Minibinder mutations against a Moesziomyces glutaredoxin-like protein

A loop tyrosine stood at the centre of the site on the target, a glutaredoxin-like protein from Moesziomyces. All structures and binding outcomes here were predicted by computation, and none came from an experiment.

Target sequence: MATKKGAFLTASIDTMIPSLRLLSAQTGRVFKLTLYTGTDCQLCDVMRNEIATAAQHVPLTLATYNIRDDSLDDVHYWRRKYQYDIPVLHLDGQEIFRHRLKAAELVAKLQHARNEK

Starting binder: MKKKIKKEIKKIVKRFYESQRAEEYLNPKEVYYHGEDDLKALGLSKEEALKYLLEAIEEFKEELKKAQ

Structure prediction before any mutation:
Amino acid sequence: MATKKGAFLTASIDTMIPSLRLLSAQTGRVFKLTLYTGTDCQLCDVMRNEIATAAQHVPLTLATYNIRDDSLDDVHYWRRKYQYDIPVLHLDGQEIFRHRLKAAELVAKLQHARNEK
Amino acid sequence: MKKKIKKEIKKIVKRFYESQRAEEYLNPKEVYYHGEDDLKALGLSKEEALKYLLEAIEEFKEELKKAQ
């Protein structure tokens, strides 16, 4: 469920601007984001839309982790950790935002991370 | 009997508010969504939980006004 929505974000990046894809290939870095979400989470939908907007400016992929999907191996750990805090956004396994974000904040965060080692 | 349930529900409301910090989401449906596991552990049906949440949320909002 959430994985398919993440795939739509990735497809949007690939279809929007060819020069943006070329810049990503030159830098060798496409930011790998994971969004911890839940089924029917309104706040999560808002953040996902902001991430989609950010994706128009910075190459990224978005995977989703549904903390309400009991079929996931370690879901009870993440649900206990984040149940009151979703949406929570990670970059390369590190939390960078929770609750809310604006696309401009994400763009700035990722551009800063690109300039650092 | 019901005193324990009301106490635990007040903790859930406070936890939700302290996490999300957004009064526009402080309503029974939204709190239930995030606290569903904790509310089910109290033995409450969704209907029962929503009734308790409404009462606790109104009390919590009054406490917020006094703290301002």

At the start, the binder surrounded target Tyr84 with Ile12, Arg15, Phe16 and Ser19 from helix 1, and His34 and Asp38 from helix 2. Binder Gln20 hydrogen-bonded to that loop's backbone, while binder Glu36 and Asp37 paired with target Arg68 and Arg79, respectively. Each candidate was made by mutating the running best binder, and its mutations were kept only if it ranked higher.

Ile12→Leu/Ala22→Lys ranked far worse than the starting design. Binder Ile12 had rested against target Tyr84, and Ala22, in the loop after helix 1, had grazed target Arg100. The candidate could not be placed reliably on the target. Leucine's different branching may have fitted the ring poorly, or the lysine may have been repelled by the arginine.

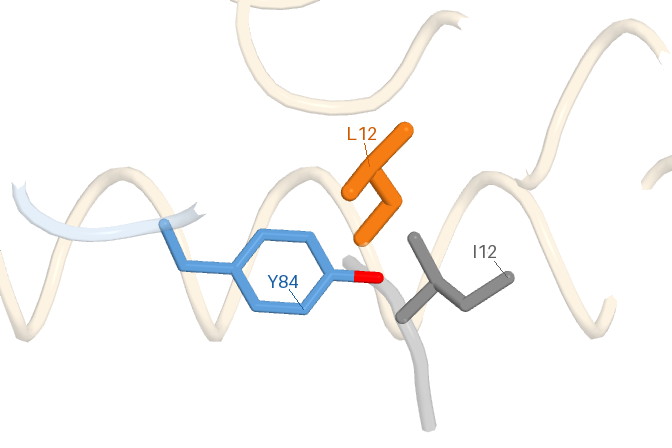
Binder Ile12→Leu beside target Tyr84, with the old side chain in gray, the new one in orange and the target in blue. These views use one predicted model apiece and draw its polar contacts as dashes; a bond that most other predictions lack is treated as absent in the text.

The predicted effect of Arg15→Leu/Gln20→Asp/Asp38→Glu was negative. Binder Gln20 had touched target Leu43 and hydrogen-bonded to the backbone of target Tyr84 and Ile86, while binder Arg15 and Asp38 had both engaged that tyrosine. No dependable pose emerged. Aspartate is shorter than glutamine and lacks its amide donor, a plausible cost that could not be separated from the other mutations.

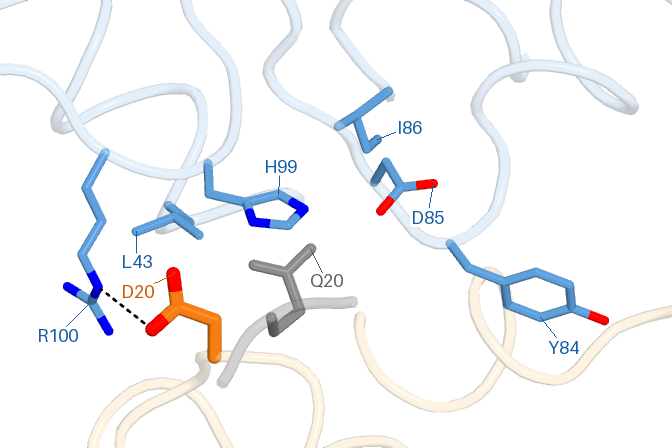
Binder Gln20→Asp among target Leu43, Tyr84, Asp85, Ile86, His99 and Arg100.

Gln20→Leu/Tyr33→Asn was strongly disfavored by the calculation. Binder Tyr33, on helix 2, had covered target Thr39, Asp40, Cys41 and Arg68, with a hydrogen bond to the threonine's backbone. The new arrangement was uncertain, but leucine cannot make the side-chain hydrogen bonds of binder Gln20, so polar groups on the target loop may have been left without partners.

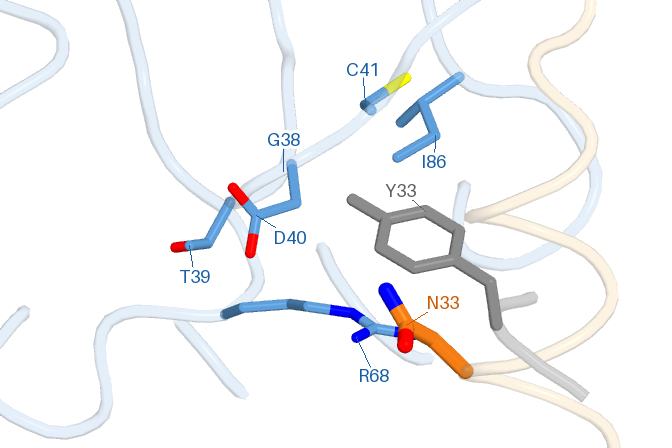
Binder Tyr33→Asn, overlaid on the earlier pose, near target Thr39, Asp40, Cys41 and Arg68.

Tyr33→Ala/Glu47→Lys ranked far better and became the running best. Binder Ala33 gave up the hydrogen bond to target Thr39 but still touched target Asp40 and kept its backbone hydrogen bond to target Arg68. Binder position 47, on helix 3, had no lasting target contact before or after. Elsewhere, binder Lys29 gained a salt bridge to target Asp40, and binder Ser19 traded packing on target Tyr84 for a hydrogen bond to its backbone. Binder Phe16 lost contact with that tyrosine, and binder His34 lost its bond to target Gln83. Removing the bulky ring may have let helix 2 settle differently, although neither mutation was tested alone.

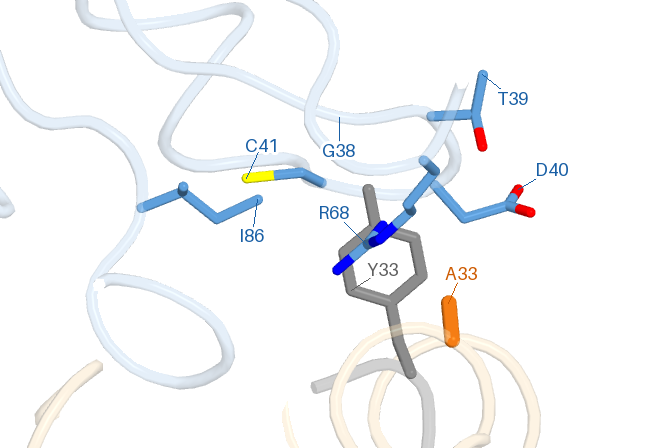
Binder Tyr33→Ala near target Thr39, Asp40, Cys41 and Arg68.

Ser19→Glu/Glu36→Asp was predicted to boost binding, and both mutations were carried forward. Binder Ser19 had hydrogen-bonded to target Asp85 and the backbone of target Tyr84. The glutamate instead lay against the tyrosine and bonded through its own backbone to target His99, while bringing a like charge close to target Asp85. Binder Asp36 just reached target Arg68, where its predecessor had by then held no steady contact. New packing of binder Phe16, Gln20 and Tyr25 on target Leu43, His99 and Val46, respectively, may have outweighed the repulsion and the loss of binder Lys29's salt bridge.

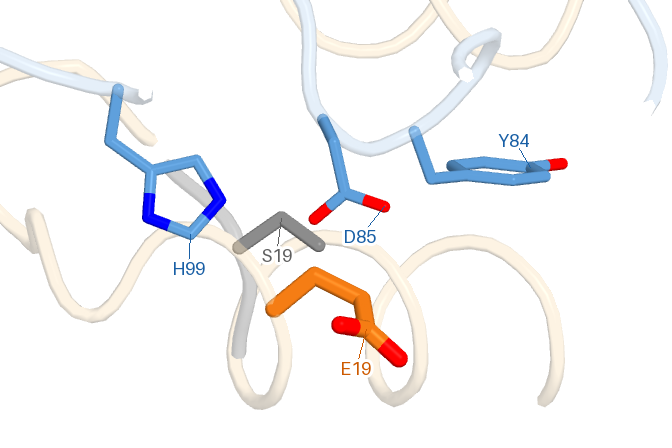
Binder Ser19→Glu with target Tyr84, Asp85 and His99.

With Glu19→Ala/Asn27→Tyr, the candidate was expected to be a much weaker binder. Binder Glu19 had contacted target Tyr84 and His99, and binder loop residue Asn27 had only brushed target Gln42. There was no trustworthy pose to inspect. Either trimming the glutamate or crowding a large ring into the edge of the interface could have been responsible.

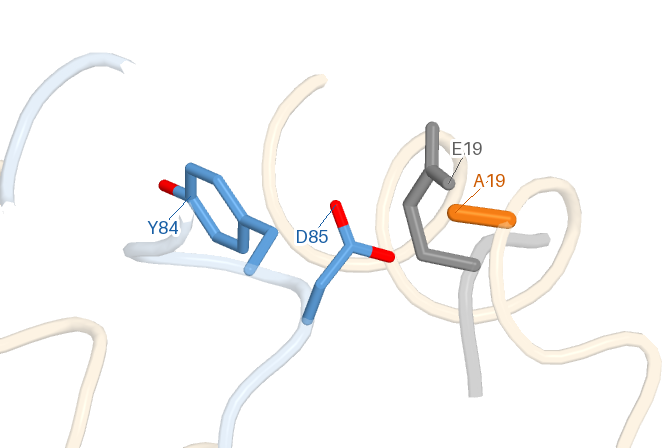
Binder Glu19→Ala, superimposed on the earlier pose, beside target Tyr84 and Asp85.

Tyr25→Phe/Asp38→Gln had a large negative predicted effect. In the binder's loop, Phe25 covered target Gln42, Leu43 and Val46 just as the tyrosine had. Binder Gln38 still touched target Tyr84 but lacked the aspartate's hydrogen bond, and binder Ile12 and Glu19 came away from that ring. This suggested that a short, charged acceptor helped hold the target tyrosine in place, though a role for the binder's lost hydroxyl was not excluded.

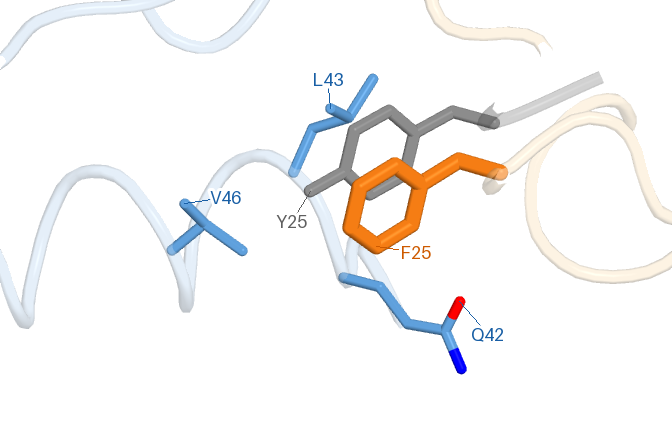
Binder Tyr25→Phe against target Gln42, Leu43 and Val46.

The calculation heavily disfavored Glu30→His/Asp37→Glu. On helix 2, binder Glu30 had hydrogen-bonded to the backbone of target Gln42 and Leu43, and binder Asp37 had formed salt bridges with target Arg68 and Arg79. The candidate found no convincing placement. Backbone NH groups at the start of a helix suit a carboxylate, so histidine was probably a poor substitute. The longer acid at position 37 may also have misaligned the salt bridges.

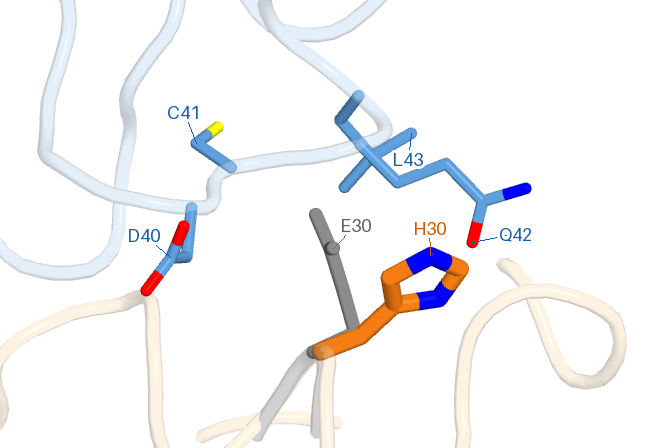
Binder Glu30→His, laid onto the earlier pose, near target Asp40, Cys41, Gln42 and Leu43.

Glu30→Ala/His34→Asn ranked far below the running best. Binder His34 had nestled against target Tyr84 and Ile86 and hydrogen-bonded to the backbone of target Gln83. The modelled complex was too uncertain to read. Alanine could not replace binder Glu30's bonds to the target helix, and asparagine offered less packing surface than histidine, so either loss may have mattered.

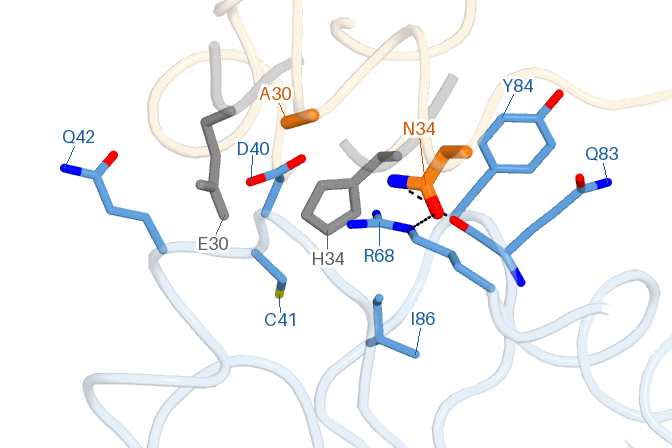
Binder Glu30→Ala/His34→Asn with target Cys41, Gln42, Arg68, Gln83, Tyr84 and Ile86.

Glu19→Ala/Asp36→Gln/Lys47→Glu was favored by the calculation and became the running best. Binder Ala19 kept the packing on target Tyr84 and the backbone bond to target His99, without placing an acid beside target Asp85. Binder Gln36 lay more fully against target Arg68, and binder Phe16 regained target Tyr84. The restored binder Glu47 made no steady contact. Charge relief and added packing were both plausible contributors. Since alanine was tolerated here, Asn27→Tyr became the likelier cause of the drop when those two had been paired.

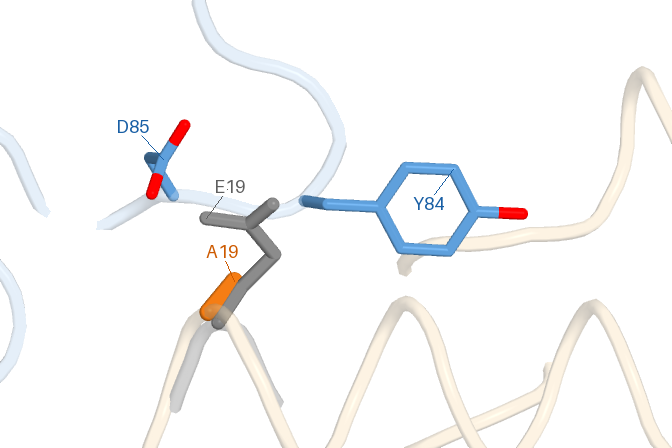
Binder Glu19→Ala beside target Tyr84 and Asp85.

Arg15→Val/Ala33→Ile/Lys46→Ser was predicted to diminish binding sharply. Binder Arg15 had leaned on target Tyr84, binder Ala33 had skimmed target Thr39, Asp40, Cys41 and Arg68, and binder Lys46 had reached from helix 3 to pair with target Asp40. No reliable pose resulted. Serine could not keep that salt bridge, and the β-branched valine and isoleucine may have suited their helices poorly.

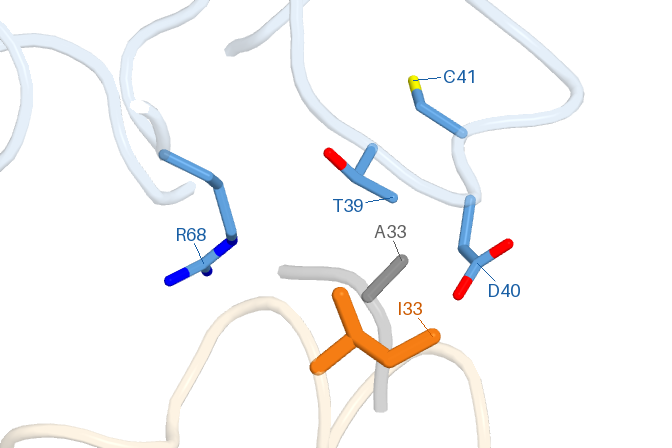
Binder Ala33→Ile near target Thr39, Asp40, Cys41 and Arg68.

For Arg15→Lys/Phe16→Leu/Glu30→Val, the predicted effect was strongly negative. Binder Lys15 and Leu16 both stayed on target Tyr84, but the leucine no longer spanned across to target Leu43. Binder Val30 lost the glutamate's backbone bonds to target Gln42 and Leu43 and made no lasting contact. A new salt bridge from binder Asp38 to target Arg80 and other gains apparently could not offset the loss of contact with the target helix.

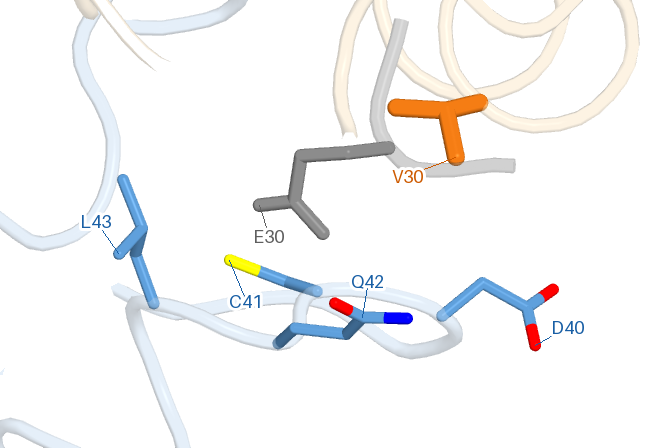
Binder Glu30→Val with target Asp40, Cys41, Gln42 and Leu43.

Arg15→His/Ala19→Pro ranked worse. Binder His15 still touched target Tyr84, whereas binder Pro19 shifted its packing from that ring to target His99. Binder Phe16 also left the tyrosine, and binder Gln20 lost its hydrogen bonds to the backbone of target Tyr84 and Ile86. Proline lacks a backbone NH and may have distorted the end of helix 1, displacing the adjacent glutamine.

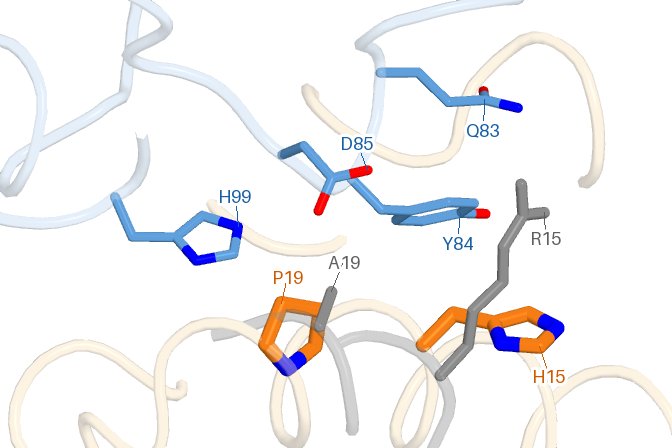
Binder Arg15→His/Ala19→Pro with target Gln83, Tyr84, Asp85 and His99.

The Ile12→Val/Ala22→Leu/Glu30→Asp candidate was expected to be a weaker binder. Binder Val12 retained contact with target Tyr84, and binder Leu22 settled against target Arg100, which alanine had hardly reached. Binder Asp30 hydrogen-bonded to target Gln42 but no longer to the backbone there or at target Leu43. With the charge unchanged, the shorter reach seemed the likeliest explanation.

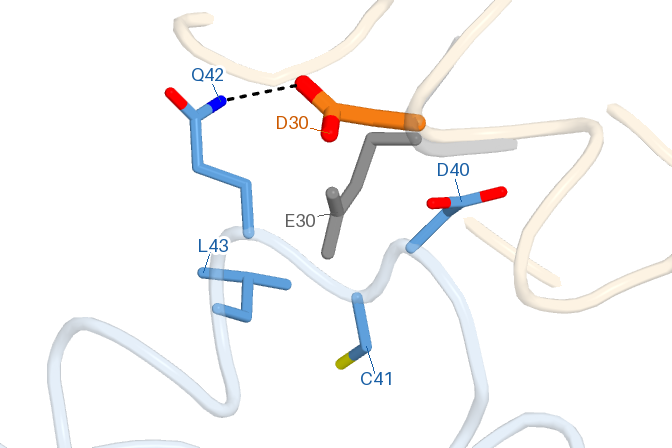
Binder Glu30→Asp beside target Asp40, Cys41, Gln42 and Leu43.

Ile12→Tyr/Tyr25→Met/Gly35→Leu ranked much worse. Binder Ile12 had sat against target Tyr84, with binder Gly35 at the fringe of the same residue, while binder Tyr25 had covered target Gln42, Leu43 and Val46. The pose was unresolved, so no new contacts explained the result. Larger side chains may have crowded the target tyrosine, and flexible methionine may have covered the helix less well than a flat ring.

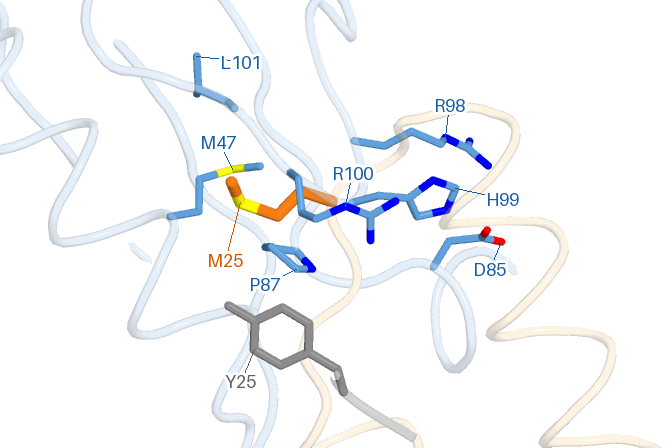
Binder Tyr25→Met, overlaid on the earlier pose, with target Met47, Asp85, Pro87, Arg98, His99, Arg100 and Leu101.

Phe16→Ile/Glu30→Gln was predicted to diminish binding greatly. Binder Ile16 kept target Tyr84 but lost target Leu43. Binder Gln30 touched target Cys41 and still bonded to the backbone of target Gln42, yet it too lost target Leu43. Binder Ala19's packing and Gln20's hydrogen bond at target Tyr84 also disappeared. The missing aromatic ring, the missing charge or both could have accounted for the drop.

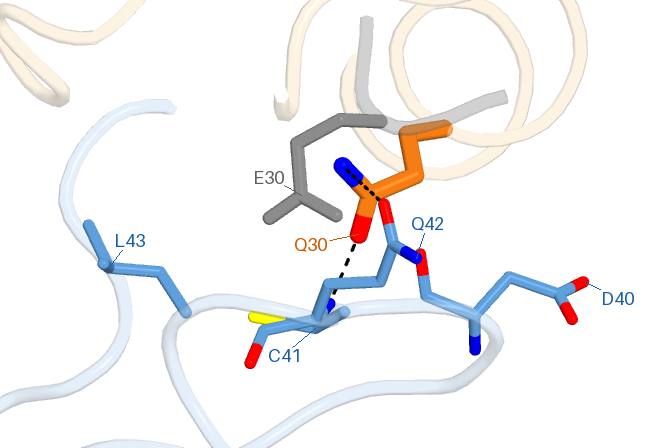
Binder Glu30→Gln near target Asp40, Cys41, Gln42 and Leu43.

The best design overall came from the Glu19→Ala/Asp36→Gln/Lys47→Glu candidate. Its net difference from the start was Ser19→Ala/Tyr33→Ala/Glu36→Gln, and it ranked far better than the start, with a confidently predicted interface.

Final binder: MKKKIKKEIKKIVKRFYEAQRAEEYLNPKEVYAHGQDDLKALGLSKEEALKYLLEAIEEFKEELKKAQ

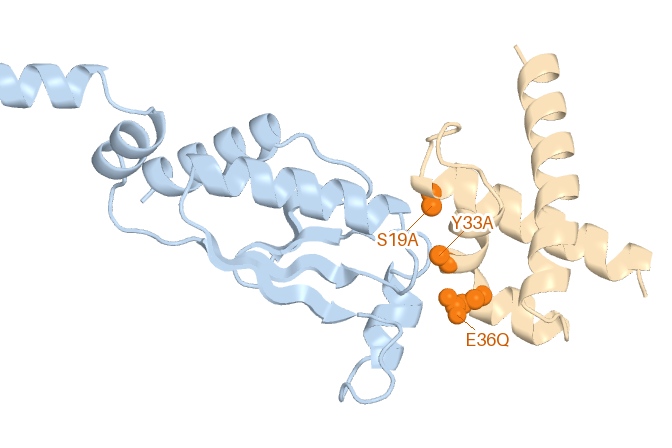
The whole final complex, with the target in pale blue, the binder in pale orange and side chains that differ from the start as orange spheres.

The predictions favored a binder that enclosed target Tyr84 with Ile12, Arg15, Phe16, Ala19 and His34 and offered it a short acid, Asp38. They also favored an amide at binder position 20 for the target loop's backbone, and a glutamate at 30 with the reach and charge to meet the backbone of target Gln42 and Leu43. Aromatic binder residues at 16 and 25 covered target Leu43. Around the rim, the preferred binder had a small alanine at 33, Gln36 and Asp37 against target Arg68, and Lys46 opposite target Asp40.

Because mutations always came in groups, these preferences remained inferences. The calculation disfavored every candidate that replaced binder Gln20, Glu30 or Asp38, removed the ring at 16, 25 or 34, or put proline at 19. An acid at binder position 19 was tolerated beside target Asp85, but the top-ranked design had a small, neutral side chain there.